The site on this four-helix bundle copper-binding protein poses a problem of mixed chemistry. Phenylalanines, aliphatic side chains and small alanines lie among charged and polar groups, across helices and an adjoining loop. Any binder that covers the greasy parts must also accommodate neighbors that are costly to take out of water.

Target sequence: MNLNYEECLKACNECLEACNKCYDACLREDHVEMMVECIRLDRACADACAFAIQAMTSNSPFMKEICQLCAEICERCADECAKHDHEHCQRCAESCRKCAKACREMMM

Starting minibinder: MSLTVEAFRALINGEASEEEQKRLLREIIAMGDVEALVDFIRYYQRRRYYGEPPPEEILEKYA

Structure prediction before any mutation:
């Protein structure tokens, strides 16, 4: 099992956690309407990370493509979350960029 | 038939060879439509774990 696989699996788990926490935190904001896109992408990114984790741990023949899908969604989530000053958004953006990078390196 | 509907049918229903499924997956990812990718994840998992075909409304959404 190569180092990229282990790093990608770890990054996807961390990103899943960060996105779910950010999702919940955004829903508790006073001005939830300002967070709608962040909320949508947090949900999407968490789902994509879970999908990638399952593909990697089940040795899916589509593992590399699914990781590429995850990277695409994670970058979109990171871009959106980075727009918001909330700590949970900034942490989520950082985790998503790390995850996207790890997933793209799986394609190498 | 739209690329998205083609991909949903091939990937969710297993109607294509493994190589064709990989090609279609790479193509829908390249489209960059996050909403379509999220819907794909949802219905791919529902098919694999519950045996549900993609609902007609999702195919019409991307027709």
């Amino acid at each position: 099992m190569n180092l990229n696989y282990e790093e990608c699996l770890k990054a996807c788990n961390e990103c899943l956690e960060a996105c779910n926490k950010c999702y919940d935190a955004c829903l508790r904001e006073d001005h939830v309407e300002m967070m709608v896109e962040c909320i949508r992408l947090d949900r999407a990114c968490a789902d994509a990370c879970a999908f990638a984790i399952q593909a990697m741990t089940s040795n899916s023949p589509f593992m590399k493509e699914i990781c590429q899908l995850c990277a695409e969604i994670c970058e979109r989530c990171a871009d959106e979350c980075a727009k918001h000053d909330h700590e949970h958004c900034q942490r989520c953006a950082e985790s998503c960029r790390k995850c996207a990078k790890a997933c793209r390196e799986m394609m190498m | 038939m739209s690329l998205t509907v083609e991909a949903f049918r091939a990937l969710i229903n297993g109607e294509a060879s493994e190589e064709e499924q990989k090609r279609l997956l790479r193509e829908i990812i390249a489209m960059g439509d996050v909403e379509a990718l999220v819907d794909f994840i949802r219905y791919y998992q529902r098919r694999r774990y519950y045996g549900e075909p993609p609902p007609e409304e999702i195919l019409e959404k991307y027709a």

Every structure here, and every gain or loss, is a computational estimate and not a measurement. Each mutant is made from, and compared with, the best design so far, called the baseline. At the start, the binder's second helix lies against target Pro61, Phe62 and Glu65, and its third covers target Phe51, Leu69 and Ile73.

## Mutant 1: positions 34 and 45

Swapping valine 34 to isoleucine and glutamine 45 to asparagine strengthens the interface, according to the model. Both sit on the third helix. Val34 rests against target Arg76, and Ile34, one carbon larger, also reaches Ile73. Gln45 packs against target Phe51, while the shorter Asn45 only grazes Phe51 and Gln54. Extra nonpolar burial may help, though the two effects cannot be separated. Both swaps enter the baseline.

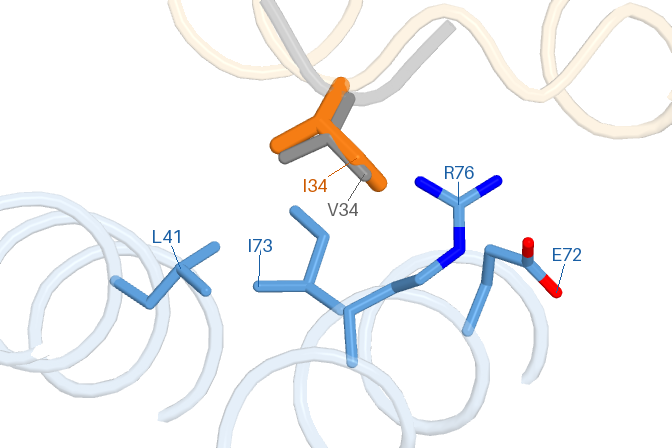
Valine 34 to isoleucine, with the old side chain gray, the new one orange, and target Leu41, Glu72, Ile73 and Arg76 blue. Only one of the repeated predictions is pictured each time, with dashes for its possible hydrogen bonds; some don't hold up in repeat predictions, and the text doesn't count them.

## Mutant 2: positions 40 and 45

With phenylalanine 40 to methionine and asparagine 45 to lysine, the design is predicted to bind more loosely. Phe40, on the third helix, spans target Phe51 and Leu69, whereas the flexible Met40 finds no lasting contact. Lys45 merely brushes target Ala50 and Gln54. Losing the ring's packing is a plausible cause, and a new hydrogen bond from binder Lys22 to the backbone of target Pro61 does not compensate.

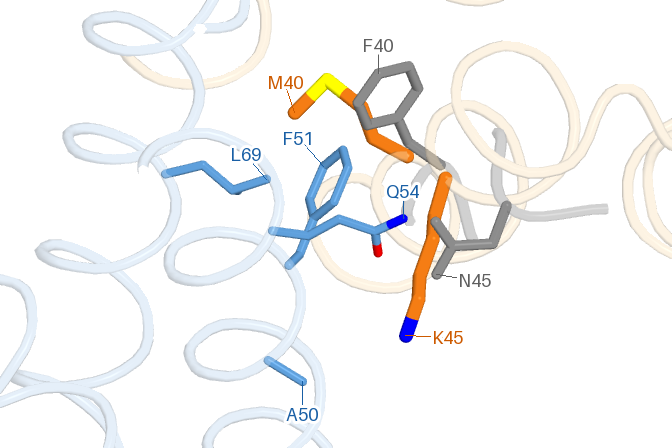
Phenylalanine 40 to methionine and asparagine 45 to lysine, with target Ala50, Phe51, Gln54 and Leu69.

## Mutant 3: positions 21 and 44

Under glutamine 21 to phenylalanine and tyrosine 44 to aspartate, the computed affinity drops steeply. In the baseline, Gln21 touches target Phe62 and Tyr44 lies on target Phe51. The mutant cannot be placed reliably, so its contacts are unknown. Replacing a ring with a carboxylate beside a phenylalanine looks costly, but either swap could contribute.

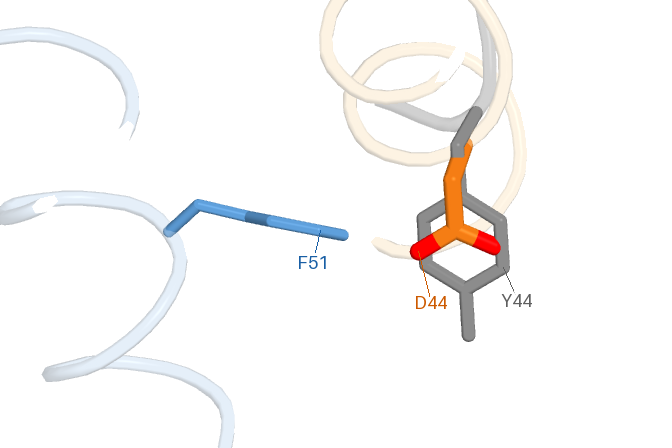
Tyrosine 44 to aspartate, with target Phe51.

## Mutant 4: positions 25 and 34

The model says leucine 25 to aspartate and isoleucine 34 to aspartate greatly weaken the interface. Leu25 lies against target Glu65, and Ile34 against Ile73 and Arg76; with the aspartates, no dependable arrangement emerges. Asp25 would probably repel Glu65, and both swaps remove hydrocarbon surface.

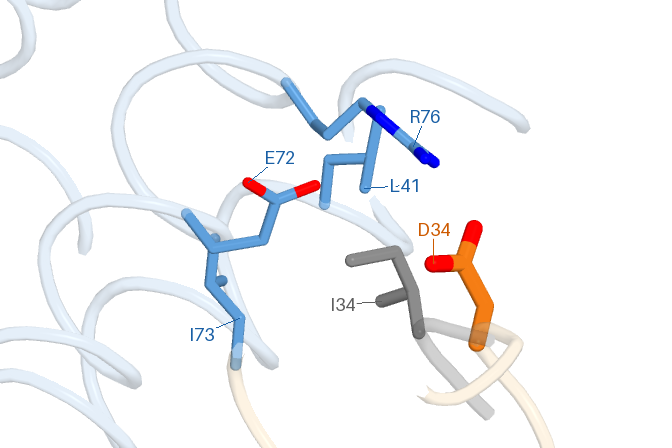
Isoleucine 34 to aspartate, overlaid on the baseline pose, with target Leu41, Glu72, Ile73 and Arg76.

## Mutant 5: positions 25 and 48

As for leucine 25 to histidine with arginine 48 to asparagine, binding is expected to be far looser. The mutant's position on the target is uncertain. Binder Arg48 has no stable target contact to lose, so suspicion falls on the polar imidazole replacing leucine against target Glu65, although an indirect effect at 48 remains possible.

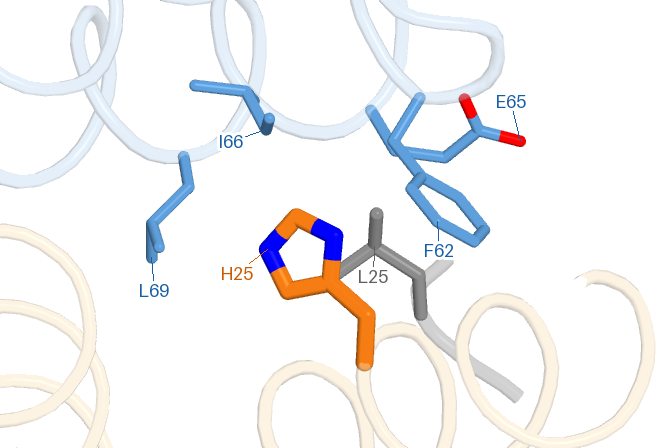
Leucine 25 to histidine, with target Phe62, Glu65, Ile66 and Leu69.

## Mutant 6: position 28

Under isoleucine 28 to leucine, predicted affinity rises. Neither side chain at this second-helix position touches the target consistently, so direct contacts do not explain the gain. Leucine suits a helix better than beta-branched isoleucine and may steady the binder. The swap is kept. In the new baseline's model, binder Asn45 packs against target Phe51 and hydrogen bonds to Gln54.

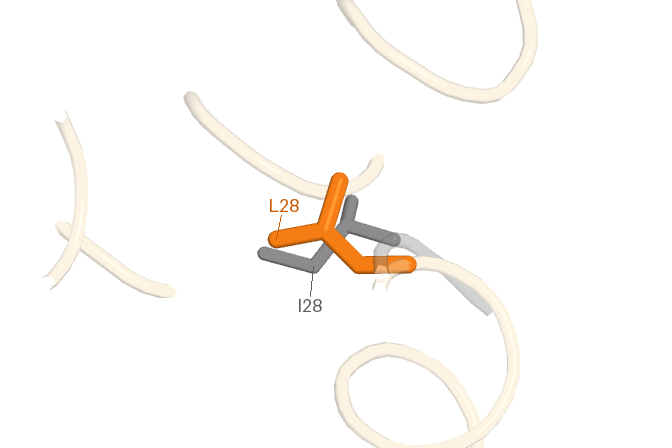
Isoleucine 28 to leucine, with no target residue near enough to draw.

## Mutant 7: positions 18 and 34

In the model, glutamate 18 to aspartate and isoleucine 34 to aspartate weaken the interface severely. Glu18 leans on target Pro61 and Phe62, and Ile34 on Arg76, but the mutant has no trustworthy placement. One might expect Asp34 to pair with that arginine. Both mutants carrying it fare badly, which suggests that nonpolar packing matters more here, though neither isolates it.

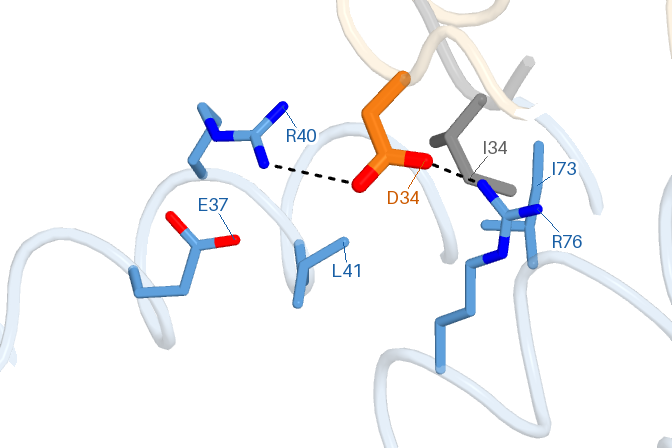
Isoleucine 34 to aspartate, with target Glu37, Arg40, Leu41, Ile73 and Arg76.

## Mutant 8: positions 44 and 45

With tyrosine 44 to methionine and asparagine 45 to serine, predicted binding is much looser. Met44 still meets target Phe51, but Ser45 gives up both Phe51 and the hydrogen bond to Gln54, just skimming target Asp47. Binder Phe40 also leaves Phe51. Thinner coverage of that ring probably outweighs the gains, which include a salt bridge from binder Glu35 to target Arg40.

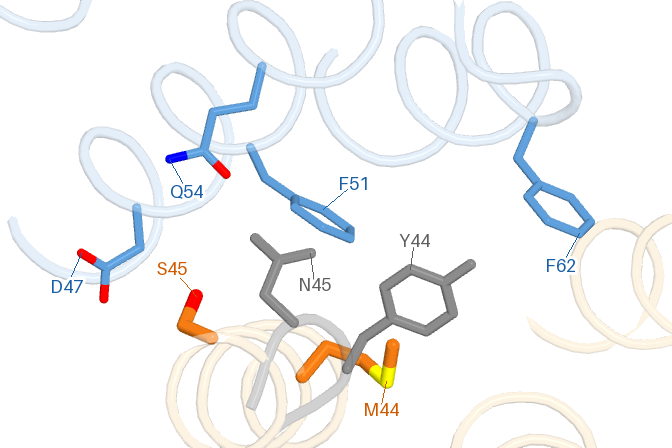
Tyrosine 44 to methionine and asparagine 45 to serine, with target Asp47, Phe51, Gln54 and Phe62.

## Mutant 9: positions 41 and 45

Under isoleucine 41 to valine and asparagine 45 to threonine, computed affinity moves downward. Ile41, midway along the third helix, touches target Asp47, Ala48, Phe51 and Leu69; the shorter valine misses Ala48. Thr45 holds neither of asparagine's contacts. Both losses may count, and the salt bridge from binder Glu35 to target Arg40 again appears without rescuing the design.

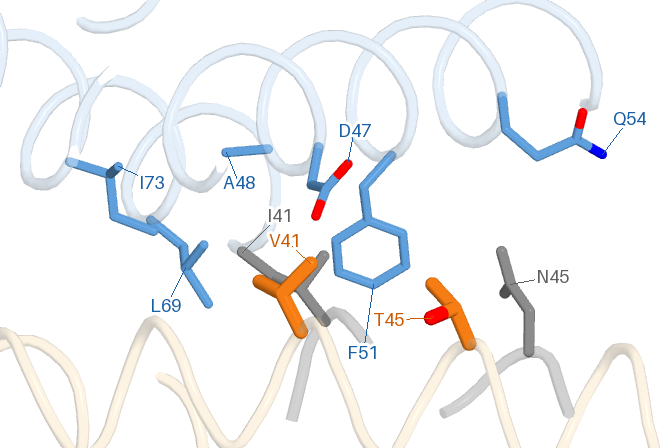
Isoleucine 41 to valine and asparagine 45 to threonine, with target residues including Ala48, Phe51 and Gln54.

## Mutant 10: position 45

The model finds that asparagine 45 to leucine greatly weakens the interface. Asn45 packs against target Phe51 and hydrogen bonds to Gln54, whereas Leu45 makes only glancing contact with Asp47 and Phe51. This swap isolates the position. Leucine is similar in shape but has no amide, so a compact hydrogen-bonding group seems to suit this spot better than added grease.

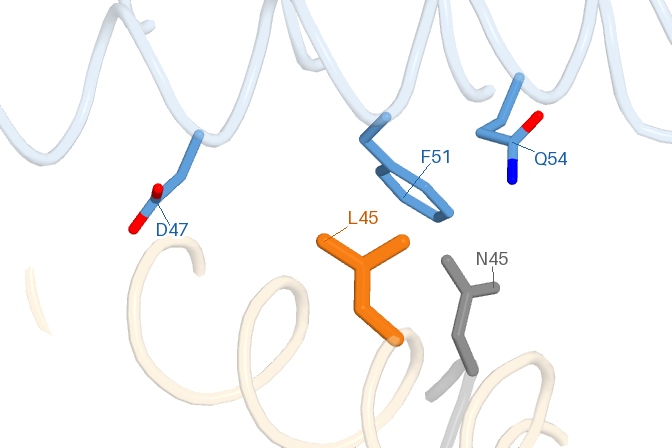
Asparagine 45 to leucine, with target Asp47, Phe51 and Gln54.

## Mutant 11: positions 22 and 44

Given lysine 22 to aspartate and tyrosine 44 to glutamine, the binder is expected to hold far more loosely. Lys22 lays its long chain along target Phe62 and Glu65, and Tyr44 covers Phe51. No convincing complex is found for the mutant. Likely liabilities are a negative charge near Glu65 and the missing aromatic partner for Phe51.

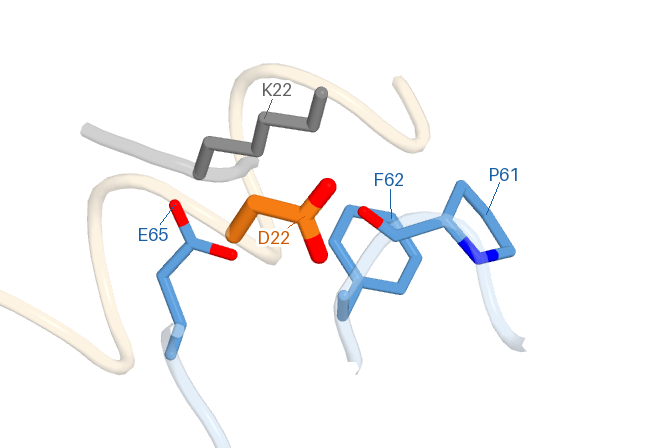
Lysine 22 to aspartate, overlaid on the baseline pose, with target Pro61, Phe62 and Glu65.

## Mutant 12: positions 29 and 41

Under isoleucine 29 to proline and isoleucine 41 to leucine, modelled affinity falls sharply. Ile29 contacts target Gln68 and Leu69; Pro29 keeps Leu69, trades Gln68 for Glu72 and makes a backbone hydrogen bond to Arg76. Binder Leu41 exchanges target Leu69 for Ile73, and binder Ile34 shifts off target Arg76. Proline, lacking an amide hydrogen, may distort the second helix, but the repacking at 41 could also hurt.

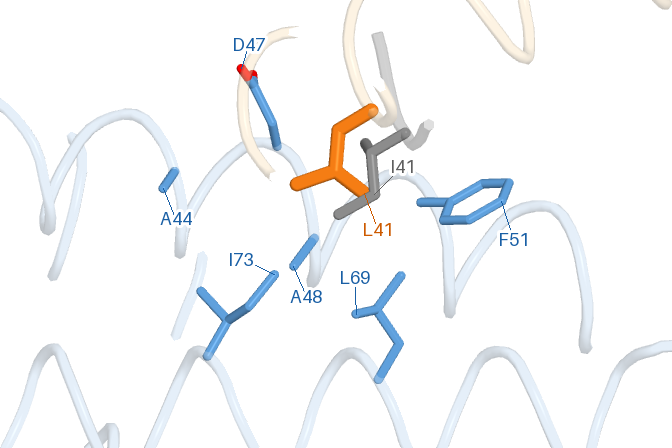
Isoleucine 41 to leucine, with target residues including Ala48, Phe51, Leu69 and Ile73.

## Mutant 13: positions 22 and 44

By the model's account, lysine 22 to asparagine and tyrosine 44 to isoleucine leave the interface much weaker. The new contacts cannot be read with confidence. Asparagine lacks lysine's reach and charge beside target Phe62 and Glu65, and isoleucine offers Phe51 no flat ring. Hydrophobicity alone may be insufficient at 44, although that position never changes by itself.

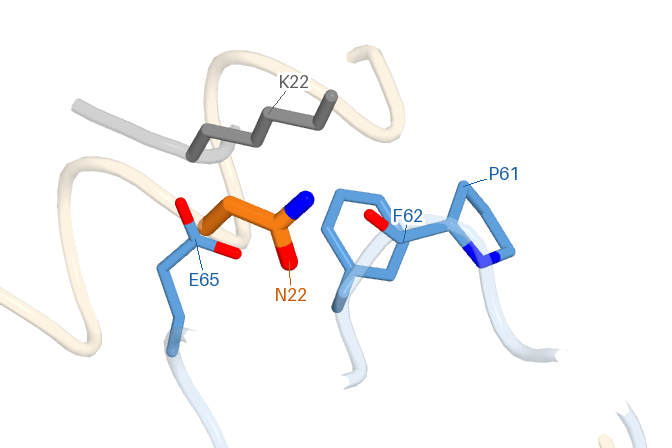
Lysine 22 to asparagine, overlaid on the baseline pose, with target Pro61, Phe62 and Glu65.

## Mutant 14: positions 40 and 41

For phenylalanine 40 to aspartate with isoleucine 41 to valine, the prediction is far looser binding. Both original residues cover target Phe51 and Leu69, and the mutant has no well-defined docking. Val41 also occurs in the milder loss of mutant 9, which points toward the cost of burying Asp40 in this nonpolar patch.

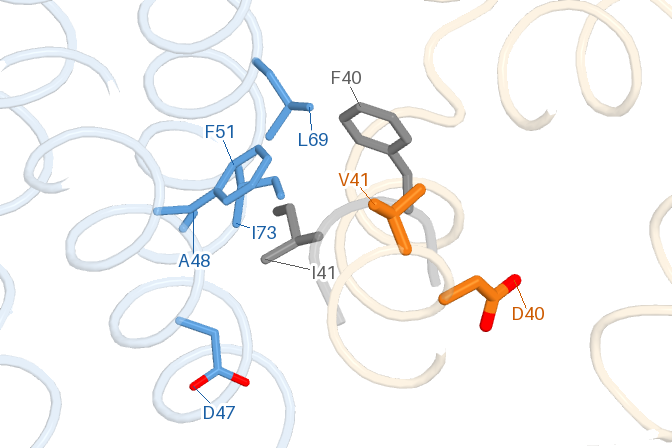
Phenylalanine 40 to aspartate and isoleucine 41 to valine, overlaid on the baseline pose, with target residues including Ala48, Phe51 and Leu69.

## Mutant 15: positions 11 and 18

Under leucine 11 to valine and glutamate 18 to leucine, predicted affinity climbs steeply. Leu11, on the first helix, has no persistent target contact, but Val11 meets Phe62. Leu18 keeps glutamate's contacts with target Pro61 and Phe62 while removing a charge from beside them. Binder Leu25 and Tyr44 now reach Phe62 too. The pair appears to build a hydrophobic enclosure around that ring, and both swaps join the baseline.

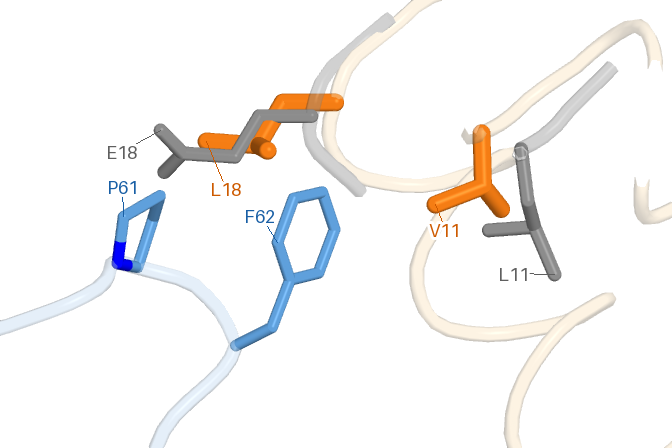
Leucine 11 to valine and glutamate 18 to leucine, with target Pro61 and Phe62.

## Mutant 16: positions 26 and 49

The model says arginine 26 to tryptophan and tyrosine 49 to phenylalanine weaken the interface drastically. Arg26 forms a salt bridge with target Glu65, while Tyr49 scarcely reaches Gln54. The mutant's binding geometry is unresolved. Losing the charge pair is the likelier cause, though the missing hydroxyl cannot be excluded.

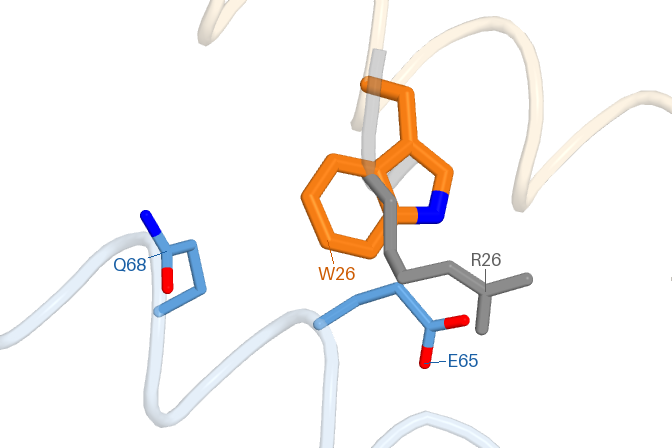
Arginine 26 to tryptophan, with target Glu65 and Gln68.

## Mutant 17: position 25

With leucine 25 to phenylalanine, the design is computed to bind more loosely. Leu25 touches target Phe62 and Glu65, and Phe25 adds Ile66 and Leu69. However, binder Leu18 loses target Pro61, and binder Phe40 loses target Leu69. The larger ring seems to gain its contacts by displacing other parts of the interface.

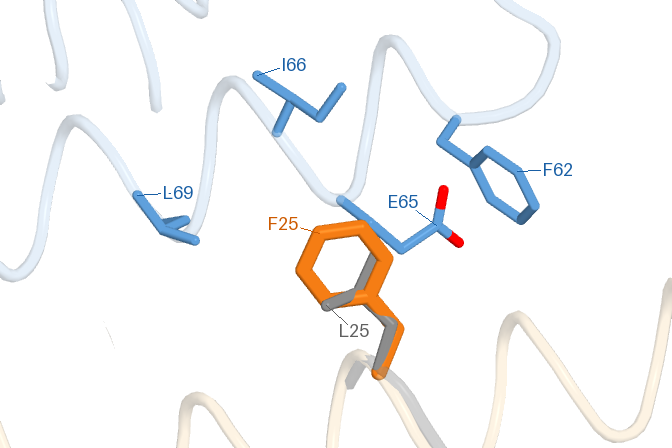
Leucine 25 to phenylalanine, with target Phe62, Glu65, Ile66 and Leu69.

## Mutant 18: positions 26 and 37

Under arginine 26 to glycine and leucine 37 to glutamate, expected affinity plunges. No reliable complex is available to inspect. Glycine removes the salt bridge to target Glu65 and may loosen the helix, while glutamate puts a charge where Leu37 covers target Leu69 and Ile73. Either could account for the loss.

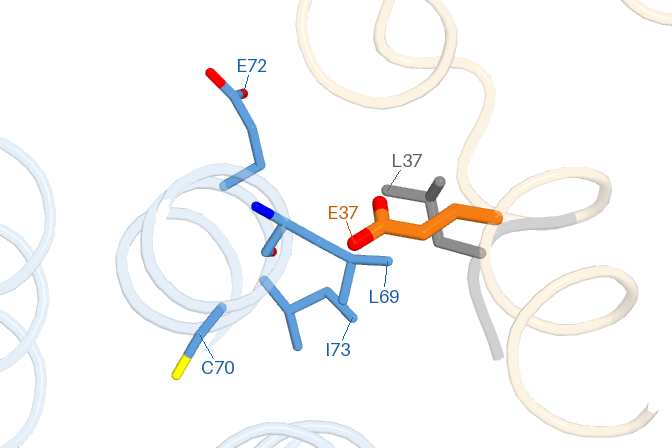
Leucine 37 to glutamate, overlaid on the baseline pose, with target Leu69, Cys70, Glu72 and Ile73.

## The best design and what the target wants

Mutant 15 is the best overall, carrying Val11, Leu18, Leu28, Ile34 and Asn45. It ranks far above the start, with a confidently predicted interface.

Final sequence: MSLTVEAFRAVINGEASLEEQKRLLRELIAMGDIEALVDFIRYYNRRRYYGEPPPEEILEKYA

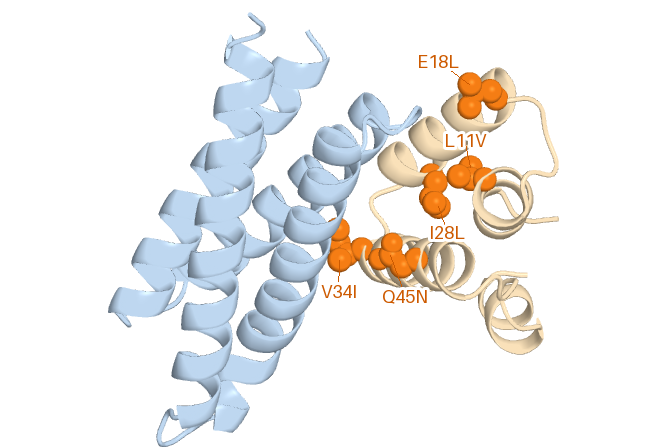
The whole final complex, with the target pale blue, the binder pale orange, and side chains that differ from the start as orange spheres.

The predictions favor close, largely nonpolar cover for the target's two phenylalanines at this site. Binder Val11, Leu18, Leu25 and Tyr44 surround target Phe62, while binder Phe40, Ile41 and Tyr44 cover target Phe51. Aliphatic side chains at binder 29, 34 and 37 extend the surface over target Leu69 and Ile73. Near target Glu65, the favored designs keep the long, positive Lys22 and Arg26. Most of these preferences rest on paired swaps and remain inferences.

The single swaps give firmer guidance on the binder: asparagine over leucine at 45, leucine over phenylalanine at 25, and leucine over isoleucine at 28, away from the contact surface. Asn45 retains its packing on target Phe51 in the final model, though not its hydrogen bond. The predictions argue against acidic residues at binder 22, 25, 34, 37, 40 and 44, against proline at 29, and against giving up the rings at 40 and 44.